The target is a bacterial response regulatory domain-containing protein.

Target sequence: MPIVADANRPAVLRVLVYSSDSDTRRQVTMALGKHPHPDLPPFEYLEVATAPVVIEQLDAGGIDLVILDGEAAPTGGLGLAKQLKDEIASCPPILVLTARADDAWLANWSRAEAAVSHPIDPFRLTEAVTGLLRRPAA

Starting antibody Fv, with the heavy and light chains each numbered sequentially: VH: EVQLQQSGAELVRAGSSVKMSCKASGYTFTYYSMNWVKQRPGQGLEWIGYITHSTGYTKYNEKFKGKTTLTVDKSSSTAYMQLRSLTSEDSAVYFCARLSDRSPYGQFAYWGQGTTLTVSS VL: DISMTQGTSSLSARLGDRVTISCRASQDISKAVNWYQQKPDGTVSLLIYYTSELESGVPSRFSGSGSGTDYSLTISTLEQEDIATYFCQQAYTFPFTFGGGTKLEIK

The predicted pose of the binder on its target:
């Protein structure tokens, strides 16, 4: 499906994946794959291990989705999500990975648009991500 | 191949201003920021800040606020740094640098060759 | 700000020696340490990122290690081209900060 035929559709979606743990980042990228949904452009992943780089990349723009590990150290993804929503004017959608399924209230506190709990289930993560990327802008 | 080409050495008088450049090639300029780093003779490296290529948003090390102004010209893929109210403390080599695109752990994978600034009294 | 201390500003070693350059952070930085080489002509290049990851094209004689506040760069077998100044850098929090450098010379 050519992106040019849908005038507002980008050729790739750039997805930032933040965790201090490289295994967590790999689990996310493996779970979603290059083509997580036939109706979306392919994903290009930008793995980030430190909070300053998340901030610099979002300041630079061009990121379509941000996935933040709530269990990252030393800067957890929930606190970082709140900071990004407070400070980045055109902040992209944020999905947070929570420690427990009951932590959905923390996603609301952080103003993240979605939450998926550890351990990462490929089906649940893909469903949450495609739900975000098919939403109208808020 | 990513390349960062910096402008030539500068000799300027104390109290004046100087503006140096860093021309980028070999990557999609709009997706990145340009970082700047100062190296005084016999001293380490100091991070000055960055400017985003697409939006022109800047983040400065507090130590350099008021001294430095970062700007960008997207049409020429060129970043600029201006230093004002020059003193001998500003004599240094200044580098532009860009973060890695493969594993962004805050590592600067690409560096310009440096611009030497000498401030005379 | 997080200060990065390289306790040795200058080292002399013989060709073939094993050389270790130390770097200490003023707080735990969770392995967010990168290492750079500056050749005598002023050229700066990345050697090691995230404590121990080798940058593409860098010889395997370079390695990095550490955790918490204490980090090191090791050259297993010193070669002539390794004459340079070596800097550590933390990427844990803004502002990014660098060590003072360790100048390596061949005796």
């Amino acid at each position: 499906m050519p992106i040019v035929a849908d005038a507002n559709r980008p050729a790739v979606l750039r997805v930032l994946v933040y965790s201090s743990d490289s295994d967590t980042r790999r689990q996310v990228t493996m779970a979603l794959g290059k083509h997580p949904h036939p109706d979306l452009p392919p994903f290009e992943y930008l793995e980030v291990a430190t909070a300053p780089v998340v901030i610099e990349q979002l300041d630079a723009g061009g990121i379509d989705l941000v996935i933040l590990d709530g269990e990252a150290a030393p800067t957890g993804g929930l606190g970082l999500a709140k900071q990004l929503k407070d400070e980045i004017a055109s902040c992209p959608p944020i999905l947070v990975l929570t420690a427990r399924a009951d932590d959905a209230w923390l996603a609301n506190w952080s103003r993240a648009e979605a939450a998926v709990s550890h351990p990462i289930d490929p089906f649940r993560l893909t469903e949450a991500v495609t739900g975000l990327l098919r939403r109208p802008a808020a | 191949e990513v390349q960062l080409q910096q402008s030539g050495a500068e000799l300027v008088r104390a109290g004046s201003s100087v503006k140096m450049s860093c021309k980028a090639s070999g990557y999609t300029f709009t997706y990145y920021s340009m970082n700047w780093v100062k190296q005084r003779p016999g001293q380490g490296l100091e991070w000055i800040g960055y400017i985003t290529h697409s939006t022109g948003y800047t983040k400065y090390n507090e130590k350099f606020k008021g001294k430095t102004t970062l700007t960008v010209d997207k049409s020429s893929s060129t970043a600029y740094m201006q230093l004002r109210s020059l003193t001998s403390e500003d004599s240094a080599v200044y580098f532009c640098a860009r973060l890695s695109d493969r594993s962004p752990y805050g590592q600067f994978a690409y560096w310009g060759q440096g611009t030497t600034l000498t401030v005379s009294s | 700000d997080i200060s990065m201390t390289q306790g040795t500003s200058s080292l002399s070693a013989r060709l073939g020696d094993r050389v270790t350059i130390s770097c200490r952070a003023s707080q735990d930085i969770s392995k967010a340490v990168n290492w750079y080489q500056q050749k005598p002509d002023g050229t700066v290049s990345l050697l090691i990122y995230y404590t121990s990851e080798l940058e593409s094209g860098v010889p395997s004689r370079f390695s990095g290690s550490g955790s918490g506040t204490d980090y090191s760069l090791t050259i297993s077998t010193l070669e002539q081209e390794d004459i340079a100044t070596y800097f550590c850098q933390q990427a844990y929090t803004f502002p990014f900060t660098f060590g003072g450098g360790t100048k390596l010379e061949i005796k």

Every structure and binding effect described here is predicted by computation, not measured.

Step 1 combines heavy p.Tyr57Asn, heavy p.Ser103Ala and light p.Ser52Asp, and predicted binding is stronger. In CDR-H2, heavy Tyr57 rests against target Asp59; asparagine keeps that contact and adds a hydrogen bond to the same residue's backbone. Heavy position 103 in CDR-H3 and light position 52 in CDR-L2 make no lasting contact before or after, and heavy Asn35 loses its hydrogen bond to target Glu56. The new backbone bond is a plausible cause, but no substitution is tested alone. All three enter the baseline, the best design so far.

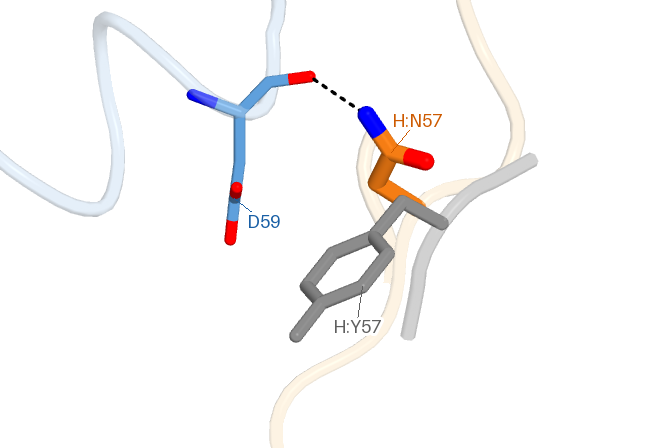
Heavy p.Tyr57Asn beside target Asp59, with the old side chain in gray, the new one in orange and the target in blue. Throughout, dashed lines are the polar contacts of just the one model drawn; the text goes by what most predictions agree on, which may be fewer bonds.

Step 2, heavy p.Gly106Asp in CDR-H3, is disfavored by the calculation. Like the glycine, the aspartate only grazes target Thr50 and Val53, but the antibody shifts on the target. The backbone of light Ala91 gains a hydrogen bond to target Thr50, while heavy Tyr105 loses target Arg25 and Ala49, and heavy Tyr50 stops packing against target Asp59. The site may lack room for the added side chain, and the baseline keeps glycine.

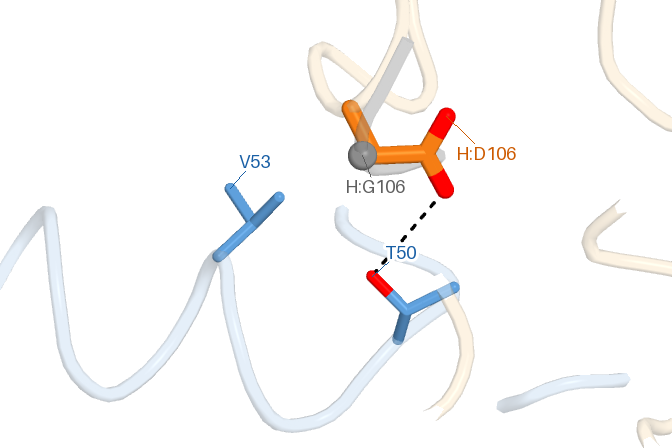
Heavy p.Gly106Asp with target Thr50 and Val53.

In step 3, heavy p.Tyr105Pro is predicted to be very harmful. This CDR-H3 tyrosine hydrogen-bonds to target Arg25 and lies against target Ala49. The variant cannot be placed reliably, so its contacts are unknown. Proline lacks both the aromatic side chain and the backbone NH, and it restricts loop shape; any of these could matter. The substitution is dropped.

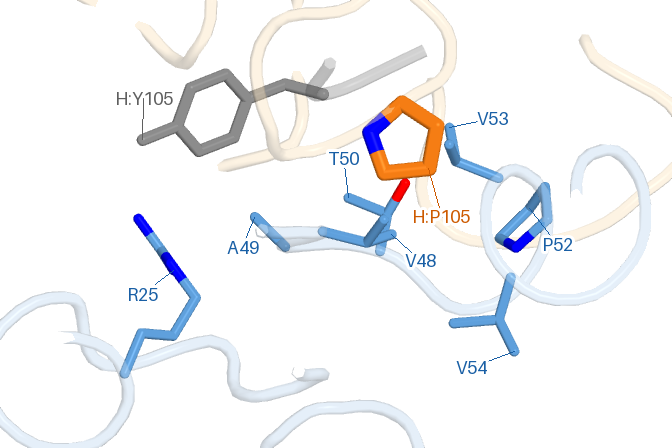
Heavy p.Tyr105Pro, overlaid on the earlier design's pose, near target Arg25, Val48, Ala49 and Thr50.

Step 4 introduces heavy p.Tyr31Arg in CDR-H1, which the calculation favors. The tyrosine only brushes target Gln57, whereas the arginine sits close to target Arg14. Neighboring positive charges would normally repel, so the contacts do not explain the gain. Heavy Arg31 joins the baseline.

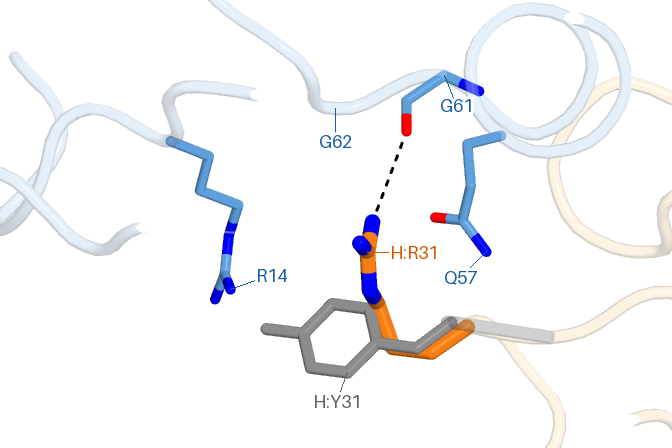
Heavy p.Tyr31Arg with target Arg14, Gln57, Gly61 and Gly62.

With light p.Phe94Trp in step 5, predicted binding is weaker. The CDR-L3 phenylalanine lies against Pro52 and Ile55 on a target helix. Tryptophan stays on target Pro52 and donates a hydrogen bond to its backbone, but gives up Ile55. This suggests that fitting the whole nonpolar patch is worth more than the added polar bond. Phenylalanine stays.

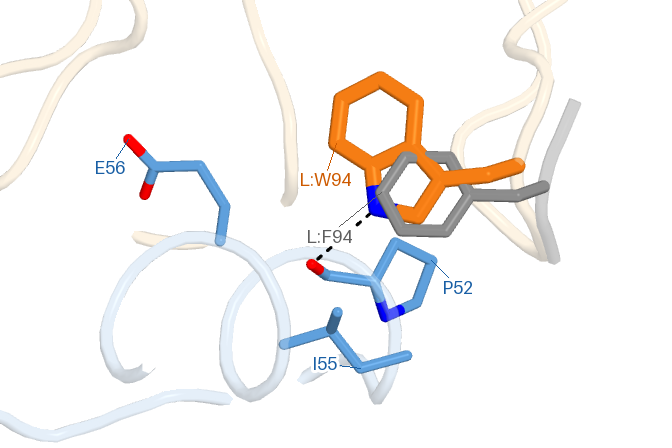
Light p.Phe94Trp with target Pro52, Ile55 and Glu56.

Step 6, heavy p.Tyr105His, is predicted to be helpful. In the current baseline, the tyrosine simply packs against target Ala49. Histidine contacts both target Val48 and Ala49, hydrogen-bonds to the Ala49 backbone, and uses its own backbone to bond with target Thr50. Nearby, heavy Pro104 gains packing against target Leu46, and light Tyr50 against target Ala49. The smaller, polar ring seems to let CDR-H3 settle along this target strand and the loop that follows it. Histidine is carried forward.

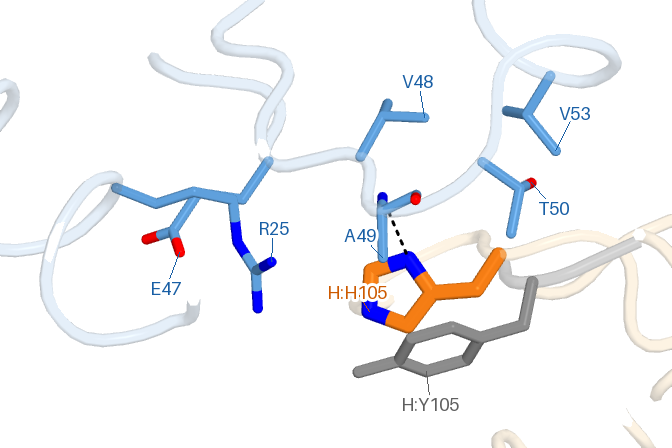
Heavy p.Tyr105His among target Arg25, Val48, Ala49 and Thr50.

Step 7 repeats heavy p.Gly106Asp on the updated baseline, and the calculation disfavors it. Where glycine only skims the target, aspartate now packs against target Val48, Ala49, Thr50 and Val53, with hydrogen bonds to the backbones of Ala49 and Thr50 and to the Thr50 side chain. However, heavy Pro104 loses target Leu46 and Val53, and heavy His105 trades target Val48 for Leu46. Disturbed neighbors and the cost of partly burying a charge may outweigh the new bonds. Glycine is retained.

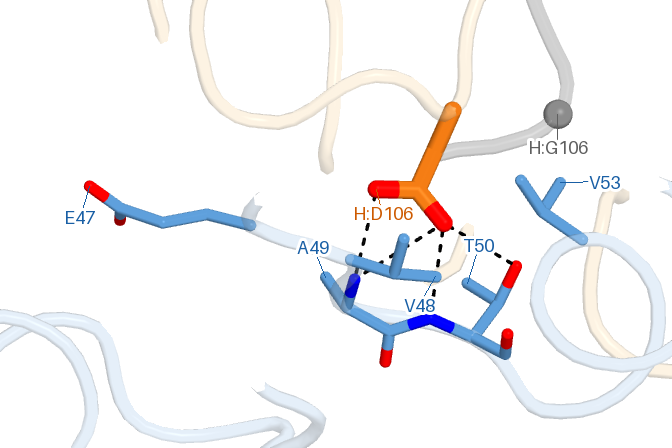
Heavy p.Gly106Asp with target Val48, Ala49, Thr50 and Val53.

In step 8, heavy p.Pro104Glu weakens predicted binding. The CDR-H3 proline sits against target Leu46 and Val53. Glutamate instead forms a salt bridge with target Arg25, touches target Val48 and makes a backbone-to-backbone hydrogen bond with target Ala49. Meanwhile, heavy His105 loses its packing on target Val48 and its bond to the Ala49 backbone, and heavy Leu99 leaves target Glu56. Proline probably holds the loop in a shape that serves its neighbors, and it remains in the baseline.

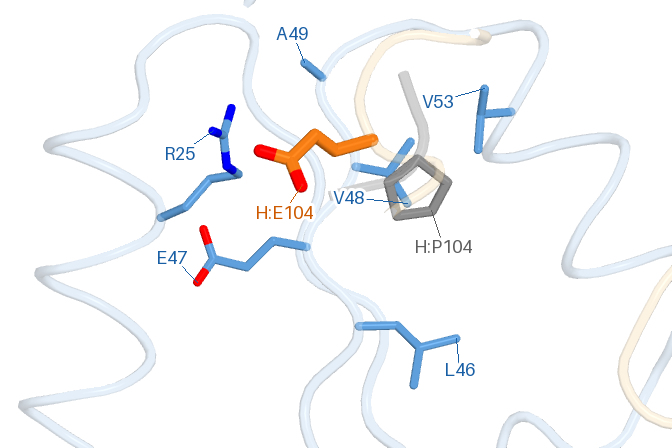
Heavy p.Pro104Glu with target Arg25, Leu46, Val48, Ala49 and Val53.

Step 9 makes light p.Tyr92Ala in CDR-L3, and predicted binding strengthens. Both side chains pack against Pro74 in a target loop, so a methyl group appears sufficient for that contact. The contacts do not show why removing the ring helps. The baseline takes the alanine.

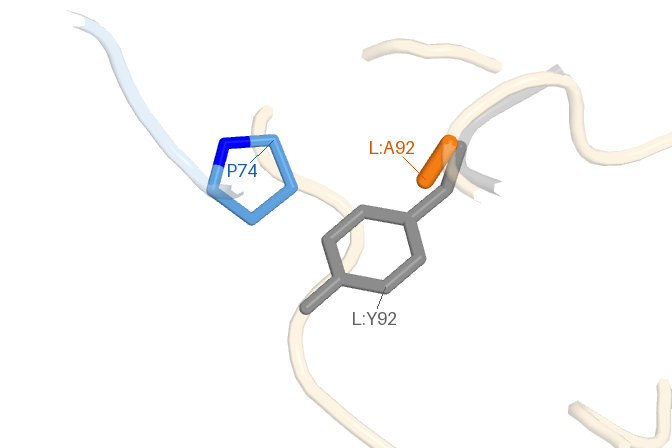
Light p.Tyr92Ala beside target Pro74.

Step 10 brings together heavy p.Asn57Tyr, heavy p.His105Leu and light p.Phe94Leu, a combination predicted to be very harmful. Heavy Tyr57 still touches target Asp59 but lacks the bond to its backbone. Heavy Leu105 keeps target Ala49 packing while losing Val48 and the hydrogen bonds to Ala49 and Thr50. Light Leu94 preserves contact with target Pro52 and Ile55. Heavy Leu99, heavy Pro104 and light Tyr50 also lose packing, although heavy Lys59 gains a salt bridge to target Asp59. The missing hydrogen bonds are a likely cost, but the effect cannot be assigned to any one substitution. None is kept.

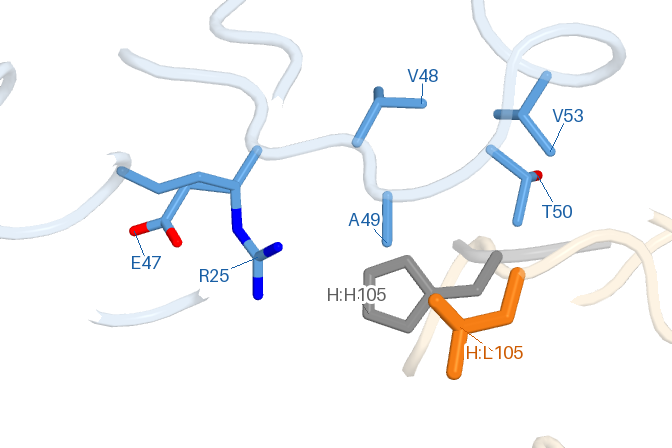
Heavy p.His105Leu among target Arg25, Val48, Ala49 and Thr50.

Step 11, light p.Asp28Glu, is predicted to be harmless, with no clear gain. Either acid at this CDR-L1 position makes only glancing contact with target Pro74, which fits an extra methylene making little difference at the edge of the interface. The baseline keeps aspartate.

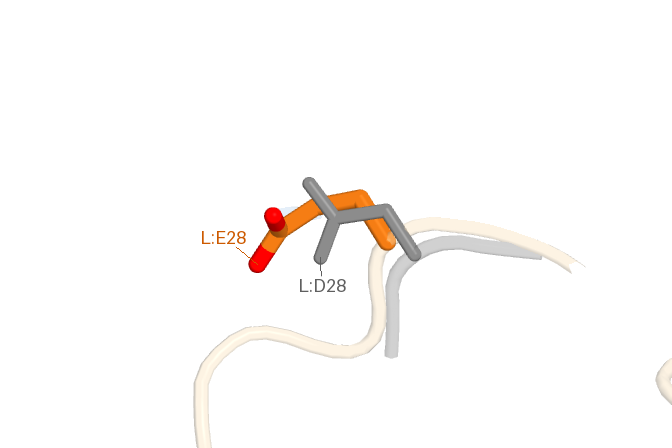
Light p.Asp28Glu, with no target residue near enough to be drawn.

In step 12, heavy p.Tyr50Asn is disfavored by the calculation. This CDR-H2 tyrosine lies across target Glu56 and Asp59 and hydrogen-bonds to the latter, whereas asparagine makes no stable contact. Heavy Thr55 and Asn57 also lose their bonds to the target Asp59 backbone, and Asn57 loses its packing there. The tyrosine's reach seems to support the surrounding loop against the helix, and it stays.

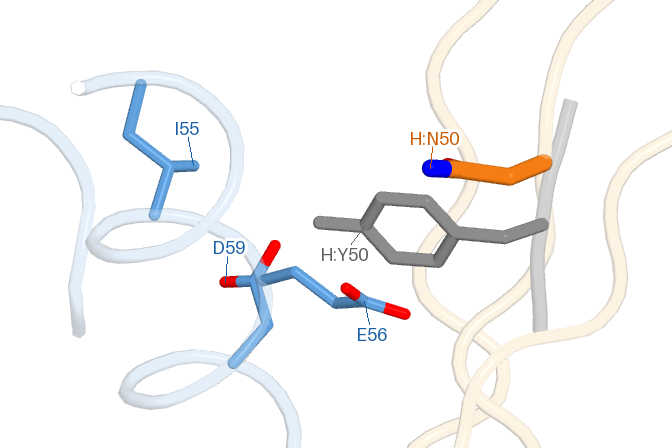
Heavy p.Tyr50Asn with target Ile55, Glu56 and Asp59.

Step 13 tries heavy p.Tyr50Asp, and predicted binding is much weaker. The tyrosine's contacts vanish, and a negative charge now sits near target Glu56. Heavy Ser33 loses its packing and backbone hydrogen bond with that glutamate, and heavy Thr55 loses its bond to target Asp59. A salt bridge from heavy Lys59 to target Asp59 and packing of light Phe94 on target Glu56 do not compensate. Since the similarly sized asparagine costs less, charge repulsion probably adds to the loss of the ring. The baseline is unchanged.

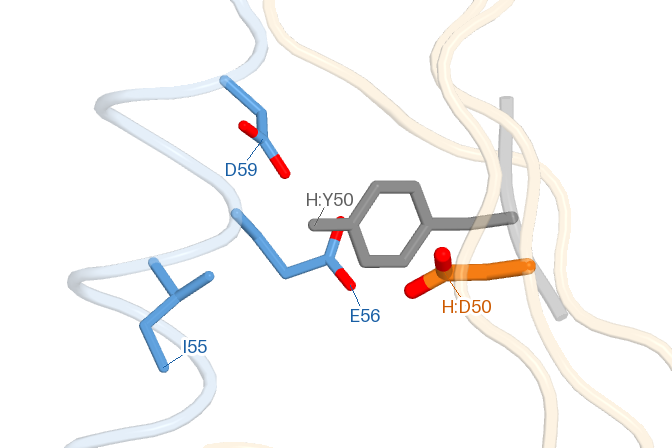
Heavy p.Tyr50Asp with target Ile55, Glu56 and Asp59.

Step 14 combines heavy p.Asn57Val, light p.Tyr50Lys and light p.Phe94Leu, and is predicted to be harmful. Heavy Val57 packs against target Asp59, but its side chain cannot bond to the backbone. In CDR-L2, light Tyr50 bonds to the backbone of target Ser20 and rests on target Ala49, while lysine merely grazes Ser20. Light Leu94 holds target Pro52 but loses Ile55. Heavy Lys59 again pairs with target Asp59, and heavy Pro104 and His105 lose part of their hold on target Leu46, Val48 and Ala49. The individual effects cannot be separated, and the set is dropped.

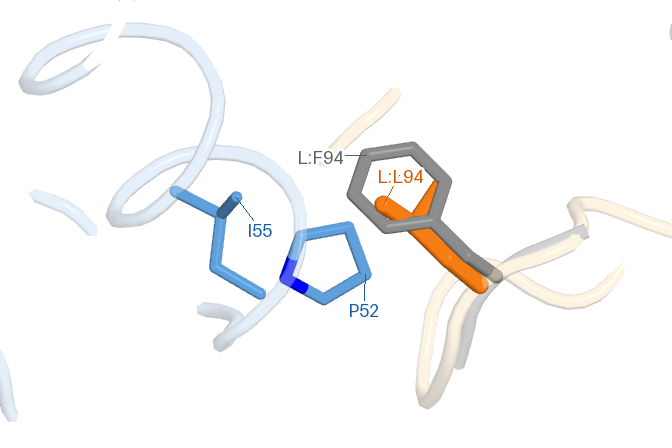
Light p.Phe94Leu with target Pro52 and Ile55.

The best design overall is the baseline reached at step 9, with predicted binding much stronger than at the start and a confidently modelled interface. It carries heavy p.Tyr31Arg, p.Tyr57Asn, p.Ser103Ala and p.Tyr105His, together with light p.Ser52Asp and p.Tyr92Ala.

Final design: VH: EVQLQQSGAELVRAGSSVKMSCKASGYTFTRYSMNWVKQRPGQGLEWIGYITHSTGNTKYNEKFKGKTTLTVDKSSSTAYMQLRSLTSEDSAVYFCARLSDRAPHGQFAYWGQGTTLTVSS VL: DISMTQGTSSLSARLGDRVTISCRASQDISKAVNWYQQKPDGTVSLLIYYTDELESGVPSRFSGSGSGTDYSLTISTLEQEDIATYFCQQAATFPFTFGGGTKLEIK

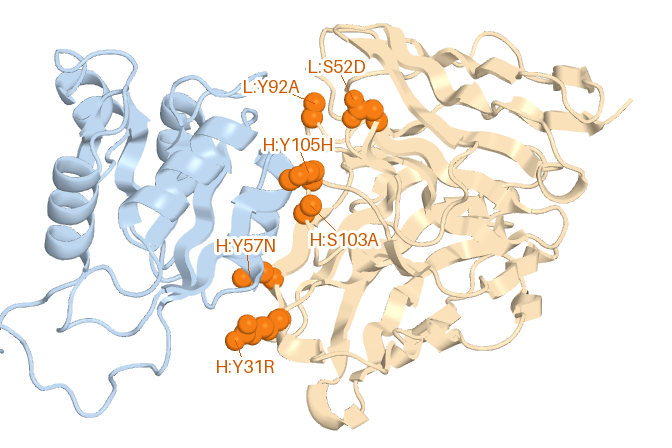
The whole final complex, with the target in pale blue, the binder in pale orange and side chains that differ from the start as orange spheres.

The predictions favor a binder that covers the target helix from Pro52 to Ala60 and the neighboring stretch from Leu46 to Thr50. Against the helix's acidic Glu56 and Asp59, they favor tyrosine at heavy 50, surrounded by small hydrogen-bonding residues: heavy Ser33, Ser54, Thr55 and Asn57, the last tested only in combinations. At target Pro52 and Ile55, they prefer phenylalanine to tryptophan at light 94. Along the neighboring stretch, they favor a rigid proline, a compact polar histidine and a glycine at heavy 104 to 106, with light Tyr50 alongside. Alanine at light 92 and arginine at heavy 31 are also preferred, for reasons the contacts leave open.

The calculation disfavors acids at heavy 50, 104 and 106, a short side chain at heavy 50, and proline at heavy 105. Against this target, a new salt bridge or hydrogen bond repeatedly fails to improve predicted binding when existing contacts of CDR-H2, CDR-H3 or CDR-L3 are lost along the way.